# Nanobody mutations at the interface with a Lactobacillales DUF59 domain-containing protein

Target, a DUF59 domain-containing protein from Lactobacillales: MSDSLNELPTEQQIMNERILEQLELVIDPELGIDIVNLGLVYQVEYREQNIAYVLMTLTTPACPLADIIFDEVDKAVKSLEEVDEVELELSFYPPWQPDRMSRYARIALGFSG

Starting nanobody (numbered sequentially along the chain): QVQLVQSGGGLVQAGGSLRLSCAASVRISRSYEFGWYRQAPGKQRELVADIGSYGSIIYADSGKGRFTISRDNAKNTVYLQMNRLKPEDTAVYYCHAENILEKSDGAWGQGTQVTVSS

The two are predicted to dock like this:
């Protein structure tokens, strides 16, 4: 496949980027960092029938803020006119570890970079 | 696989400026985080500046106020503008890219020498 940098992105690539942008607005209320920089988002995919698929995790399986975060994910992604439904899948495999965070998030939270 | 090609280093007198460039081989997406690191002889590689897709920028104390990281997604290139250079800034500079959705070791540029003479 050509790595040409002059090719325009596909509609799915554009929509995946827009979904990810909305997820960056979802702030973990305890940590004060968005869920994308926290490394909680594993995959996004715009699908047929205007469905946005979001594969994500939590820092622990017993996260007490899970329902709040899930509601904010649904709200943020549905703000896109092109999205009718959000299919959110929760997975703890692979388990979340602090090294999944962006460099920005690790430094902001005081972890070694 | 992402490949990173660096340019813009060299020899400069103290007080001068250099702009480092780091060009990616493929279209970079919003999920990529970029960083500039440096390694002086006998020292460990250290972070200089970090930039995420969303405008989250971190500067290490050593270059804060003098260095500016930026990205131009249309050109798939990340820059480090270094002003008021000091001899202590002499090092090999490396750019690094990592996809924050698919965490891995990421990709490193080949390195470029920056030498600041007094």
């Amino acid at each position: 496949m050509s790595d040409s940098l002059n090719e325009l992105p596909t509609e799915q690539q554009i929509m995946n980027e827009r979904i990810l942008e909305q997820l960056e607005l979802v702030i973990d209320p305890e940590l004060g960092i968005d869920i994308v920089n926290l490394g909680l988002v594993y995959q996004v995919e715009y699908r047929e029938q205007n469905i946005a698929y979001v594969l994500m995790t939590l820092t622990t399986p017993a996260c007490p803020l899970a329902d709040i975060i899930f509601d904010e994910v649904d709200k943020a992604v549905k703000s896109l006119e092109e999205v009718d439904e959000v299919e959110l899948e929760l997975s703890f495999y692979p388990p979340w570890q602090p090294d999944r965070m962006s460099r920005y998030a690790r430094i902001a939270l005081g972890f070694s970079g | 696989q992402v490949q990173l090609v660096q340019s813009g280093g060299g020899l400069v007198q103290a007080g001068g400026s250099l702009r480092l460039s780091c060009a990616a081989s493929v279209r970079i997406s919003r999920s990529y985080e970029f960083g500039w690191y440096r390694q002086a002889p006998g020292k460990q590689r250290e972070l200089v500046a970090d930039i995420g897709s969303y405008g989250s920028i971190i500067y290490a104390d050593s270059g804060k106020g003098r260095f500016t990281i930026s990205r131009d997604n249309a050109k798939n290139t990340v820059y480090l503008q270094m002003n008021r250079l000091k001899p202590e800034d002499t090092a090999v500079y490396y750019c690094h890219a990592e996809n924050i959705l698919e965490k891995s070791d990421g990709a490193w540029g080949q390195g470029t020498q920056v030498t600041v003479s007094s």

All structures and outcomes here were computed, and none was confirmed by experiment.

## CDR1 and CDR2 at the acidic face

Step 1 introduced S29L in CDR1, where the nanobody's serine only grazed target Glu17. Predicted affinity was essentially unchanged, and the starting design remained the current lead. Leucine rested against Glu17, but a nonpolar contact with this charged residue apparently added little.

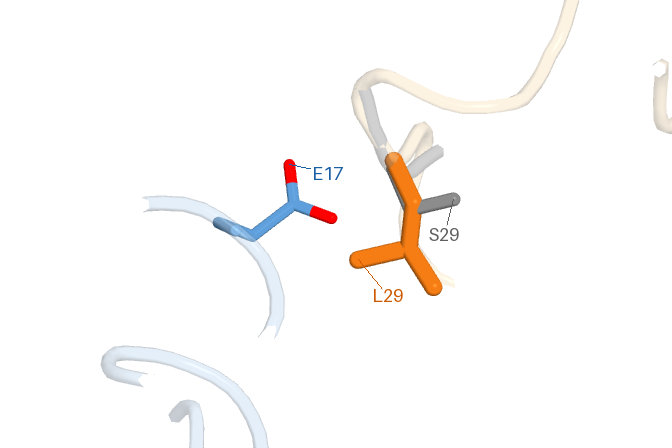
S29L beside target Glu17, with the old side chain in gray, the new one in orange and target residues in blue. Dashes in these pictures mark polar contacts in a single prediction; only those that persist from model to model count as bonds in the text.

Step 2, Y54Q, replaced a CDR2 tyrosine that lay against target Glu24. The variant was a better predicted binder and became the current lead. Glutamine touched the same residue, so the contacts alone did not explain the gain. A smaller, polar side chain may suit this acidic surface better than an aromatic ring.

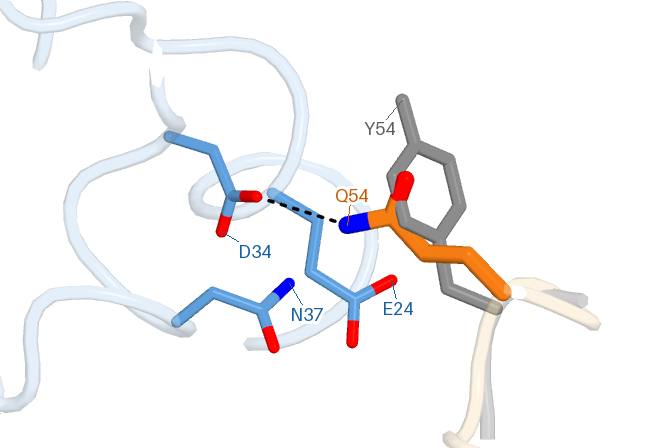
Y54Q with target Glu24, Asp34 and Asn37.

Step 3 tested S29K, again replacing the serine at the edge of target Glu17. Predicted affinity rose, and the mutation was carried forward. Lysine lay along Glu17 and formed a salt bridge with target Asp3, while nanobody Arg27 gained a hydrogen bond to the backbone of target Ser4. A long, positive side chain plausibly complemented both acidic residues.

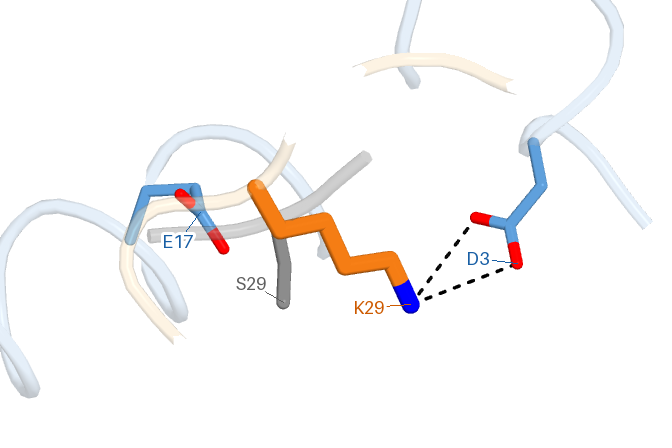
S29K with target Asp3 and Glu17.

In step 4, K29L removed the lysine that reached target Asp3 and Glu17. Predicted affinity fell, and lysine was retained. Leucine still touched Glu17, but the salt bridge disappeared, as did the hydrogen bonds from nanobody Arg27 to target Asp3 and Ser4. Nanobody Arg30 shifted away from Glu17 and gained a salt bridge with target Glu21, which apparently did not offset the looser hold on the target's N-terminus.

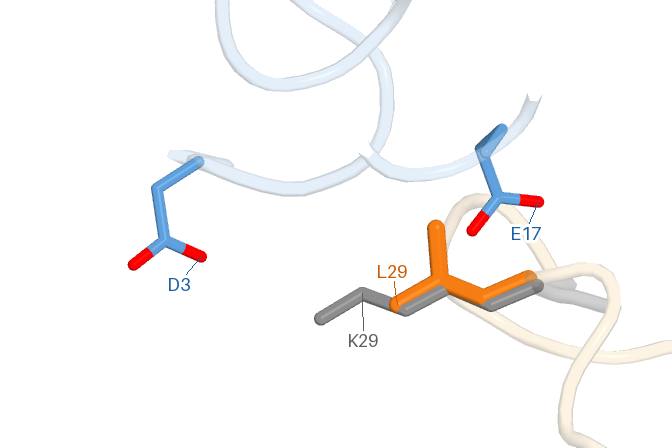
K29L with target Asp3 and Glu17.

Step 5 made R30F in CDR1. The arginine had formed a salt bridge with target Glu24, lain against Glu17 and Glu21, and hydrogen-bonded to Glu17 through its backbone. The variant was a much poorer predicted binder and was discarded. Phenylalanine covered the same glutamates and target Leu20, but the salt bridge and backbone bond were gone, and nanobody Arg27 and Lys29 also lost contacts. Covering these carboxylates without a balancing charge was probably costly.

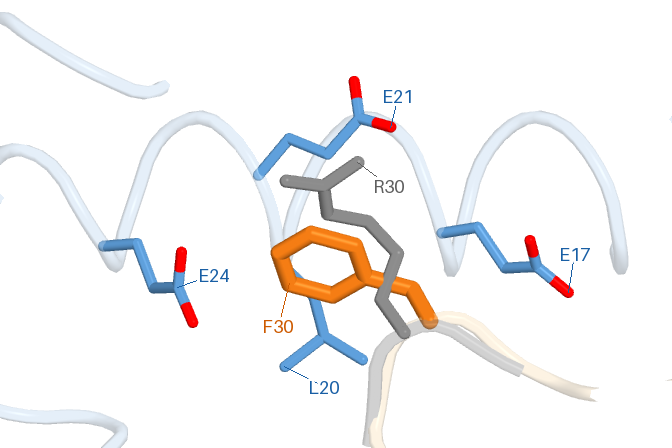
R30F with target Glu17, Leu20, Glu21 and Glu24.

## The Arg103–Tyr104 patch and the acidic face

Step 6 combined K29L with I58L. The lysine had engaged target Asp3 and Glu17, and the CDR2 isoleucine had rested on target Tyr104 and Ile107. Predicted affinity fell, and neither mutation was kept. Leu58 preserved the isoleucine's contacts, whereas Leu29 touched only Glu17. Because K29L alone had already been unfavorable in this lead, the decline could not be assigned to I58L.

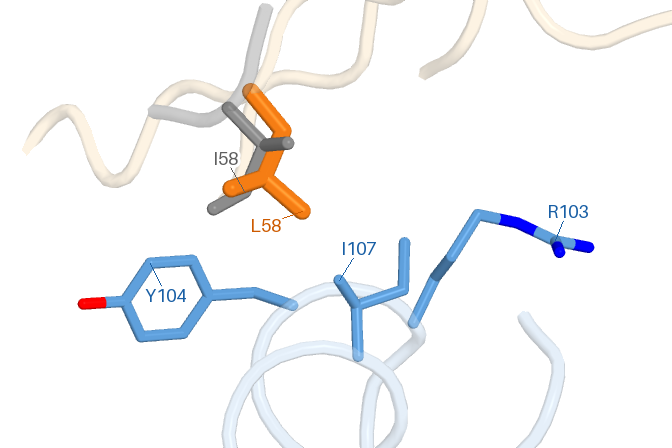
I58L with target Arg103, Tyr104 and Ile107.

Step 7, D50T, changed a CDR2 aspartate lying against target Arg103. The result was a poorer predicted binder, so the current lead stood. Threonine still touched Arg103, but nanobody framework residue Leu47 no longer did. Although the aspartate had shown no salt bridge, its negative charge may have helped to accommodate the arginine.

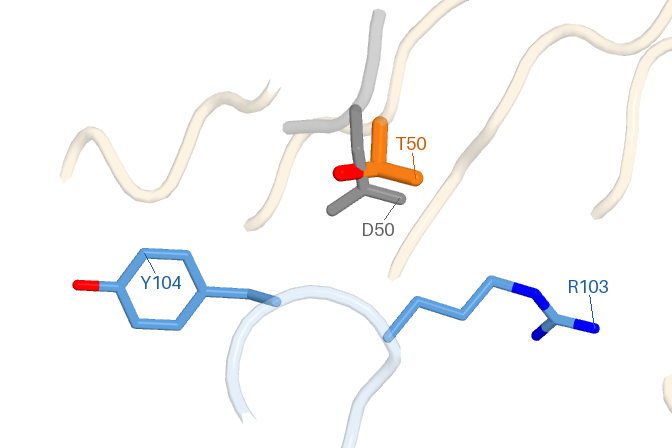
D50T with target Arg103 and Tyr104.

Step 8 placed K29F at the CDR1 position that contacted target Asp3 and Glu17. Predicted affinity fell sharply, and the mutation was dropped. Phenylalanine found no stable partner on the target. Nanobody Arg27 lost its hydrogen bonds to the backbones of target Asp3 and Glu7, and nanobody Arg30 lost its backbone bond to Glu17. New contacts appeared, including a salt bridge from Arg27 to Glu7 and packing of nanobody Ile28 against target Pro9 and Glu17. The pattern suggested that the bulky ring pushed CDR1 into a less favorable arrangement.

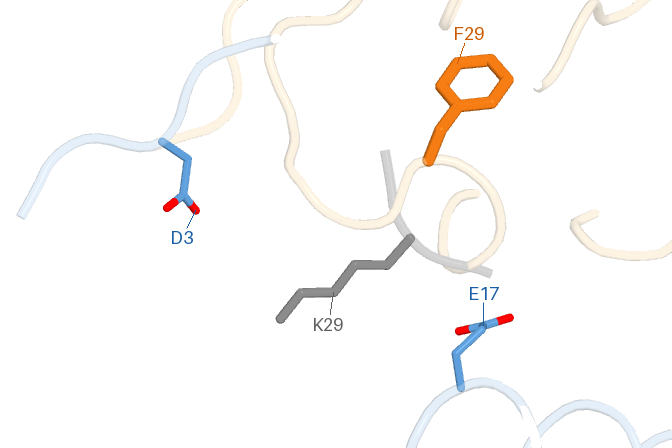
K29F with target Asp3 and Glu17.

Step 9 paired E33T in CDR1 with S53K in CDR2. The glutamate had sat against target Ser102 and Arg103 and hydrogen-bonded to the backbones of Arg103 and Tyr104, while the serine had hydrogen-bonded to target Glu24. This variant was a far poorer predicted binder and was set aside. Thr33 only brushed Ser102 and Arg103. Lys53 lay against target Glu24 and Val36 and traded the serine's hydrogen bond for one to Asn37, and nanobody Leu101 lost its backbone bond to target Arg100. Carboxylates suit the free backbone amides at the start of a helix, so losing Glu33 was a plausible cause, but neither mutation was tested alone.

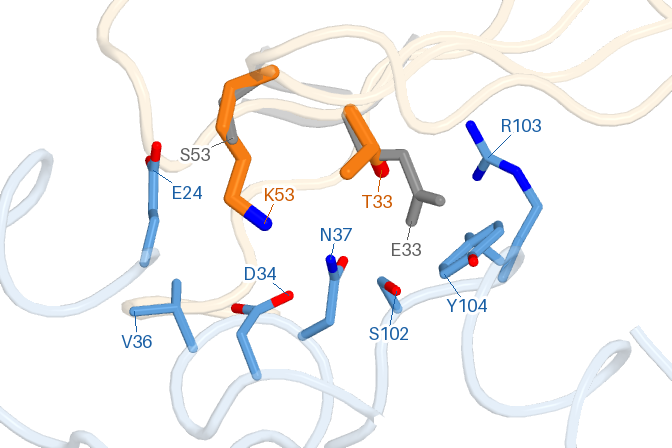
E33T and S53K with target Glu24, Val36, Asn37, Ser102, Arg103 and Tyr104.

In step 10, K29R exchanged the lysine facing target Asp3 and Glu17 for the other strongly basic residue. The variant was a comparable predicted binder, and the current lead kept its lysine. Arginine touched both residues and preserved the salt bridge with Asp3, which suggested that either long, positive side chain could serve.

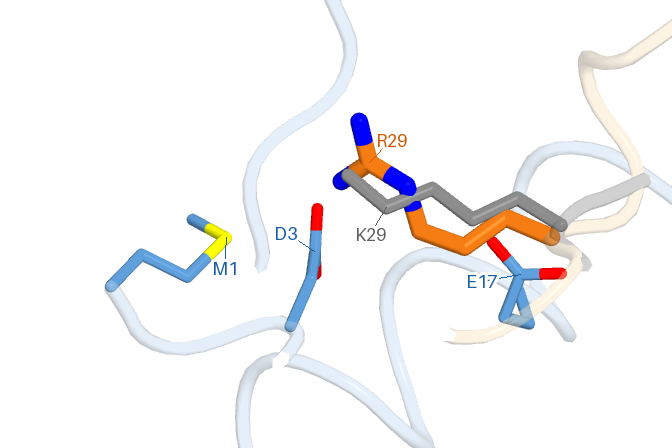
K29R with target Met1, Asp3 and Glu17.

## CDR3 near Val36 and Val41

Step 11, I100F, enlarged a CDR3 residue that rested on target Val36 and Ser102. Predicted affinity fell, and isoleucine was retained. Phenylalanine kept those contacts and also reached target Asn37, but the neighboring nanobody Leu101 lost its backbone hydrogen bond to target Arg100. The ring may have displaced the loop enough to outweigh the added contact.

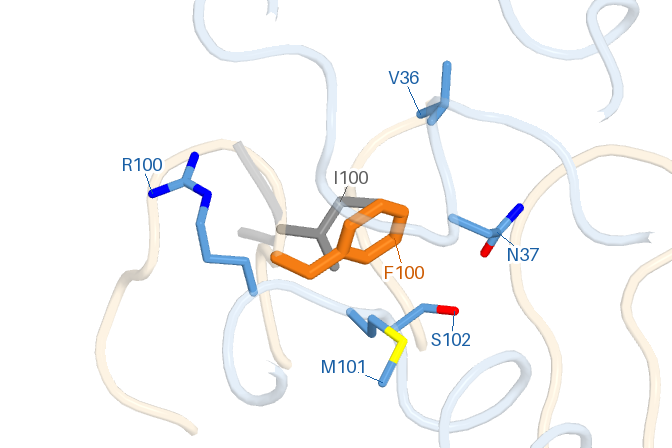
I100F with target Val36, Asn37, Arg100, Met101 and Ser102.

Step 12 introduced L101D in CDR3. The leucine had nestled against target Leu20 and Val41, with its backbone hydrogen-bonded to Arg100. Predicted affinity dropped steeply, and the mutation was rejected. The complex could no longer be modelled reliably, so no new contacts could be assigned. The likely cause was the loss of a hydrophobic anchor, compounded by placing a charge against nonpolar side chains.

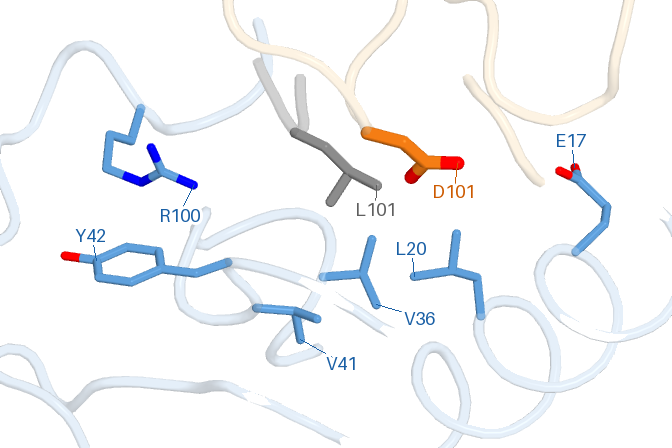
L101D with target Glu17, Leu20, Val36, Val41, Tyr42 and Arg100.

## CDR2 and its neighboring loops

Step 13 combined G52T and Q54N in CDR2. The glycine had made no consistent contact, and the glutamine, in this lead, only skimmed target Glu21. The double mutant was a better predicted binder and became the current lead. Thr52 hydrogen-bonded to target Asn37 and fitted against it and Tyr104, while Asn54 touched target Glu24 and hydrogen-bonded to Asp34. Nanobody Ser53 also gained a hydrogen bond to Asn37. In CDR1, Lys29 and Arg30 stopped packing against target Glu17, and Arg30 settled against Leu20 and Glu24. Short polar side chains seemed to match this polar surface, although the gain could not be divided between the mutations.

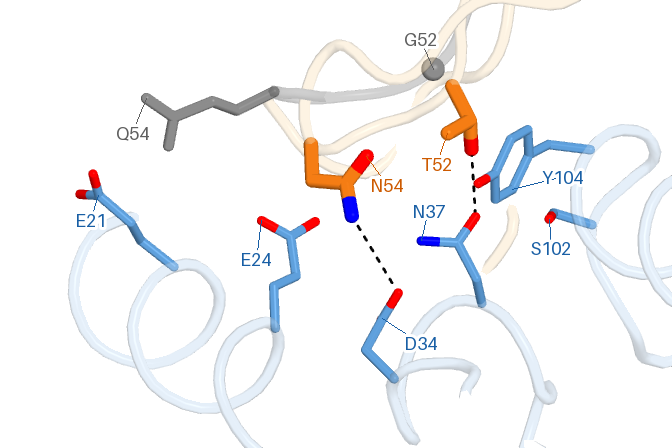
G52T and Q54N with target Glu21, Glu24, Asp34, Asn37, Ser102 and Tyr104.

Step 14 made S56L, at a CDR2 serine that touched target Tyr104. Predicted affinity held steady, and the mutation was not adopted. Leucine also lay on Tyr104. Nanobody Thr52 and Ser53 lost their hydrogen bonds to target Asn37 while Asn54 gained one, and Lys29 and Arg30 returned to target Glu17. These exchanges may have roughly cancelled.

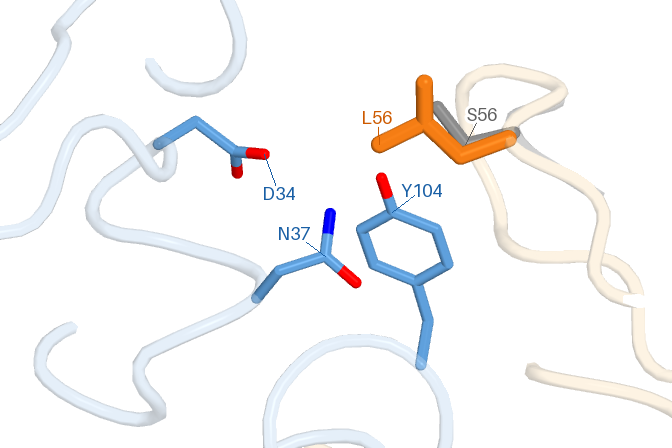
S56L with target Asp34, Asn37 and Tyr104.

Step 15 applied K29L to the current lead, in which the lysine's contact was its salt bridge with target Asp3. Predicted affinity stayed about level, and lysine remained in place. Leucine gave up the salt bridge and rested on target Glu17. Unlike in step 4, nanobody Arg27 lost no hydrogen bonds. The value of the positive charge therefore appeared to depend on the rest of the interface, perhaps mattering less once CDR2 made more contact.

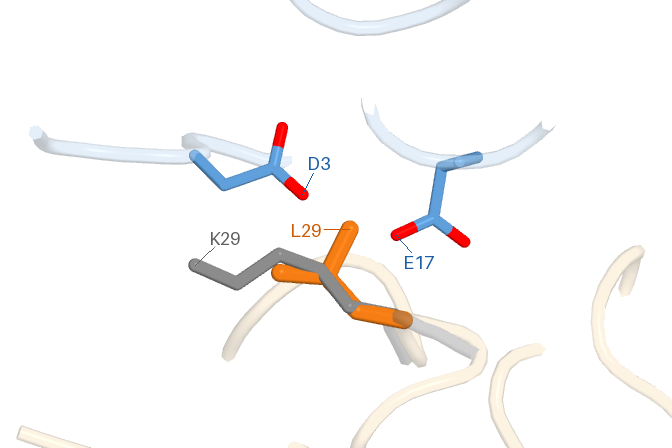
K29L with target Asp3 and Glu17.

In step 16, N54Y restored the starting tyrosine in place of the asparagine that touched target Glu24 and hydrogen-bonded to Asp34. The variant was a poorer predicted binder and was not carried forward. Tyrosine made no lasting contact, and nanobody Thr52 lost its hydrogen bond to target Asn37. Nanobody Arg30 also shifted its packing from target Leu20 and Glu24 toward Glu17. Together with step 2, this suggested that an amide fitted position 54 better than a large ring.

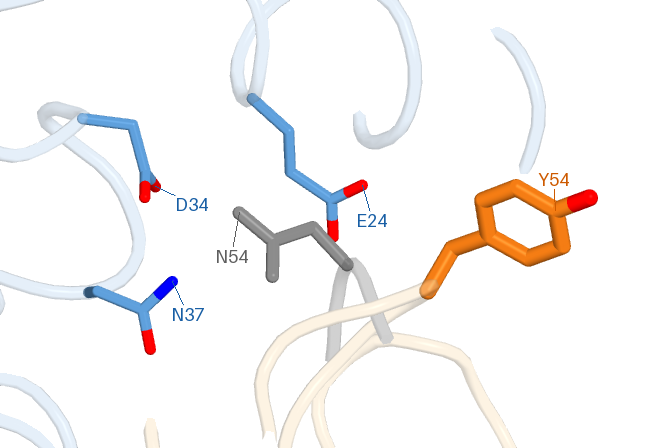
N54Y with target Glu24, Asp34 and Asn37.

Step 17 combined D50M, at the aspartate beside target Arg103, with I100L, at the isoleucine on target Val36 and Ser102. Predicted affinity fell, and both mutations were discarded. Met50 touched Arg103 and Tyr104 but carried no charge, while Leu100 kept Ser102 and lost Val36. Either change could have been responsible, and both positions had already proved sensitive in steps 7 and 11.

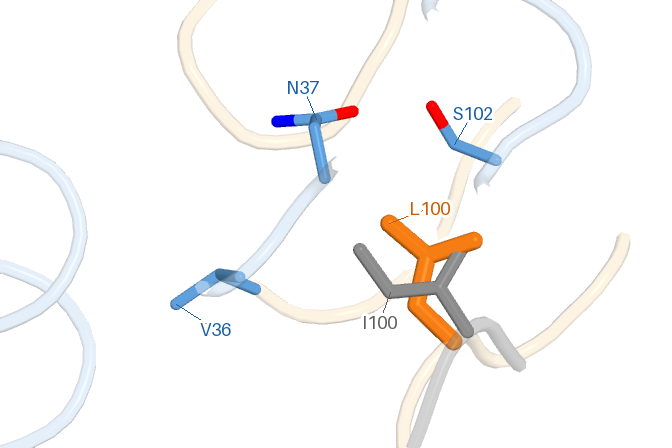
I100L with target Val36, Asn37 and Ser102.

Step 18, I57T, altered a CDR2 isoleucine that made only marginal contact with target Tyr104. Predicted affinity was essentially the same, and the current lead was unchanged. Threonine was just as peripheral, which probably explained the tolerance. A new contact between nanobody Ile100 and target Asn37 brought no evident benefit.

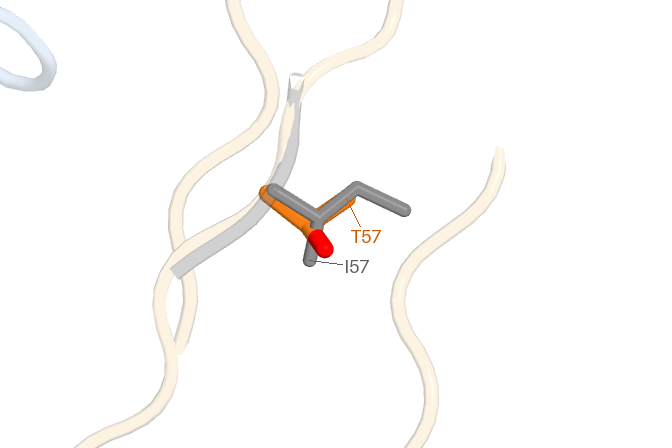
I57T, with no target residue near enough to be drawn.

## The interface as a whole

The best design came from step 13. It differed from the start by S29K, G52T and Y54N, was a far better predicted binder, and had a confidently modelled interface.

Final nanobody: QVQLVQSGGGLVQAGGSLRLSCAASVRIKRSYEFGWYRQAPGKQRELVADITSNGSIIYADSGKGRFTISRDNAKNTVYLQMNRLKPEDTAVYYCHAENILEKSDGAWGQGTQVTVSS

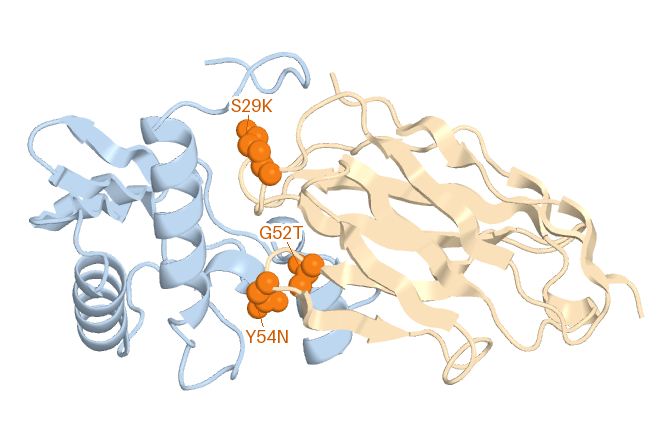
The final complex, with the target in pale blue, the nanobody in pale orange and the side chains that differ from the start as orange spheres.

At the target's acidic face, the predictions favored positive side chains in CDR1, above all Arg30 facing target Glu21 and Glu24. Lysine or arginine at nanobody position 29 suited target Asp3, although leucine performed similarly in the final design. In CDR2, they favored the short polar set of Thr52, Ser53 and Asn54, which hydrogen-bonded to target Glu24, Asp34 and Asn37.

Around target Arg103 and Tyr104, the predictions favored an acidic residue at nanobody position 50 and, less certainly, at position 33. Nanobody Tyr37, Leu47 and Ile58 also lined this patch, while positions 56 and 57 tolerated the substitutions tried. In CDR3, aliphatic side chains were favored, with Ile100 against target Val36 and Leu101 against target Leu20 and Val41.

The predictions argued against aromatic rings at nanobody positions 29, 30, 54 and 100, against removing the charge at position 50, and against aspartate at position 101. Touching more target residues was not enough to raise predicted affinity when a salt bridge or backbone hydrogen bond was lost in exchange.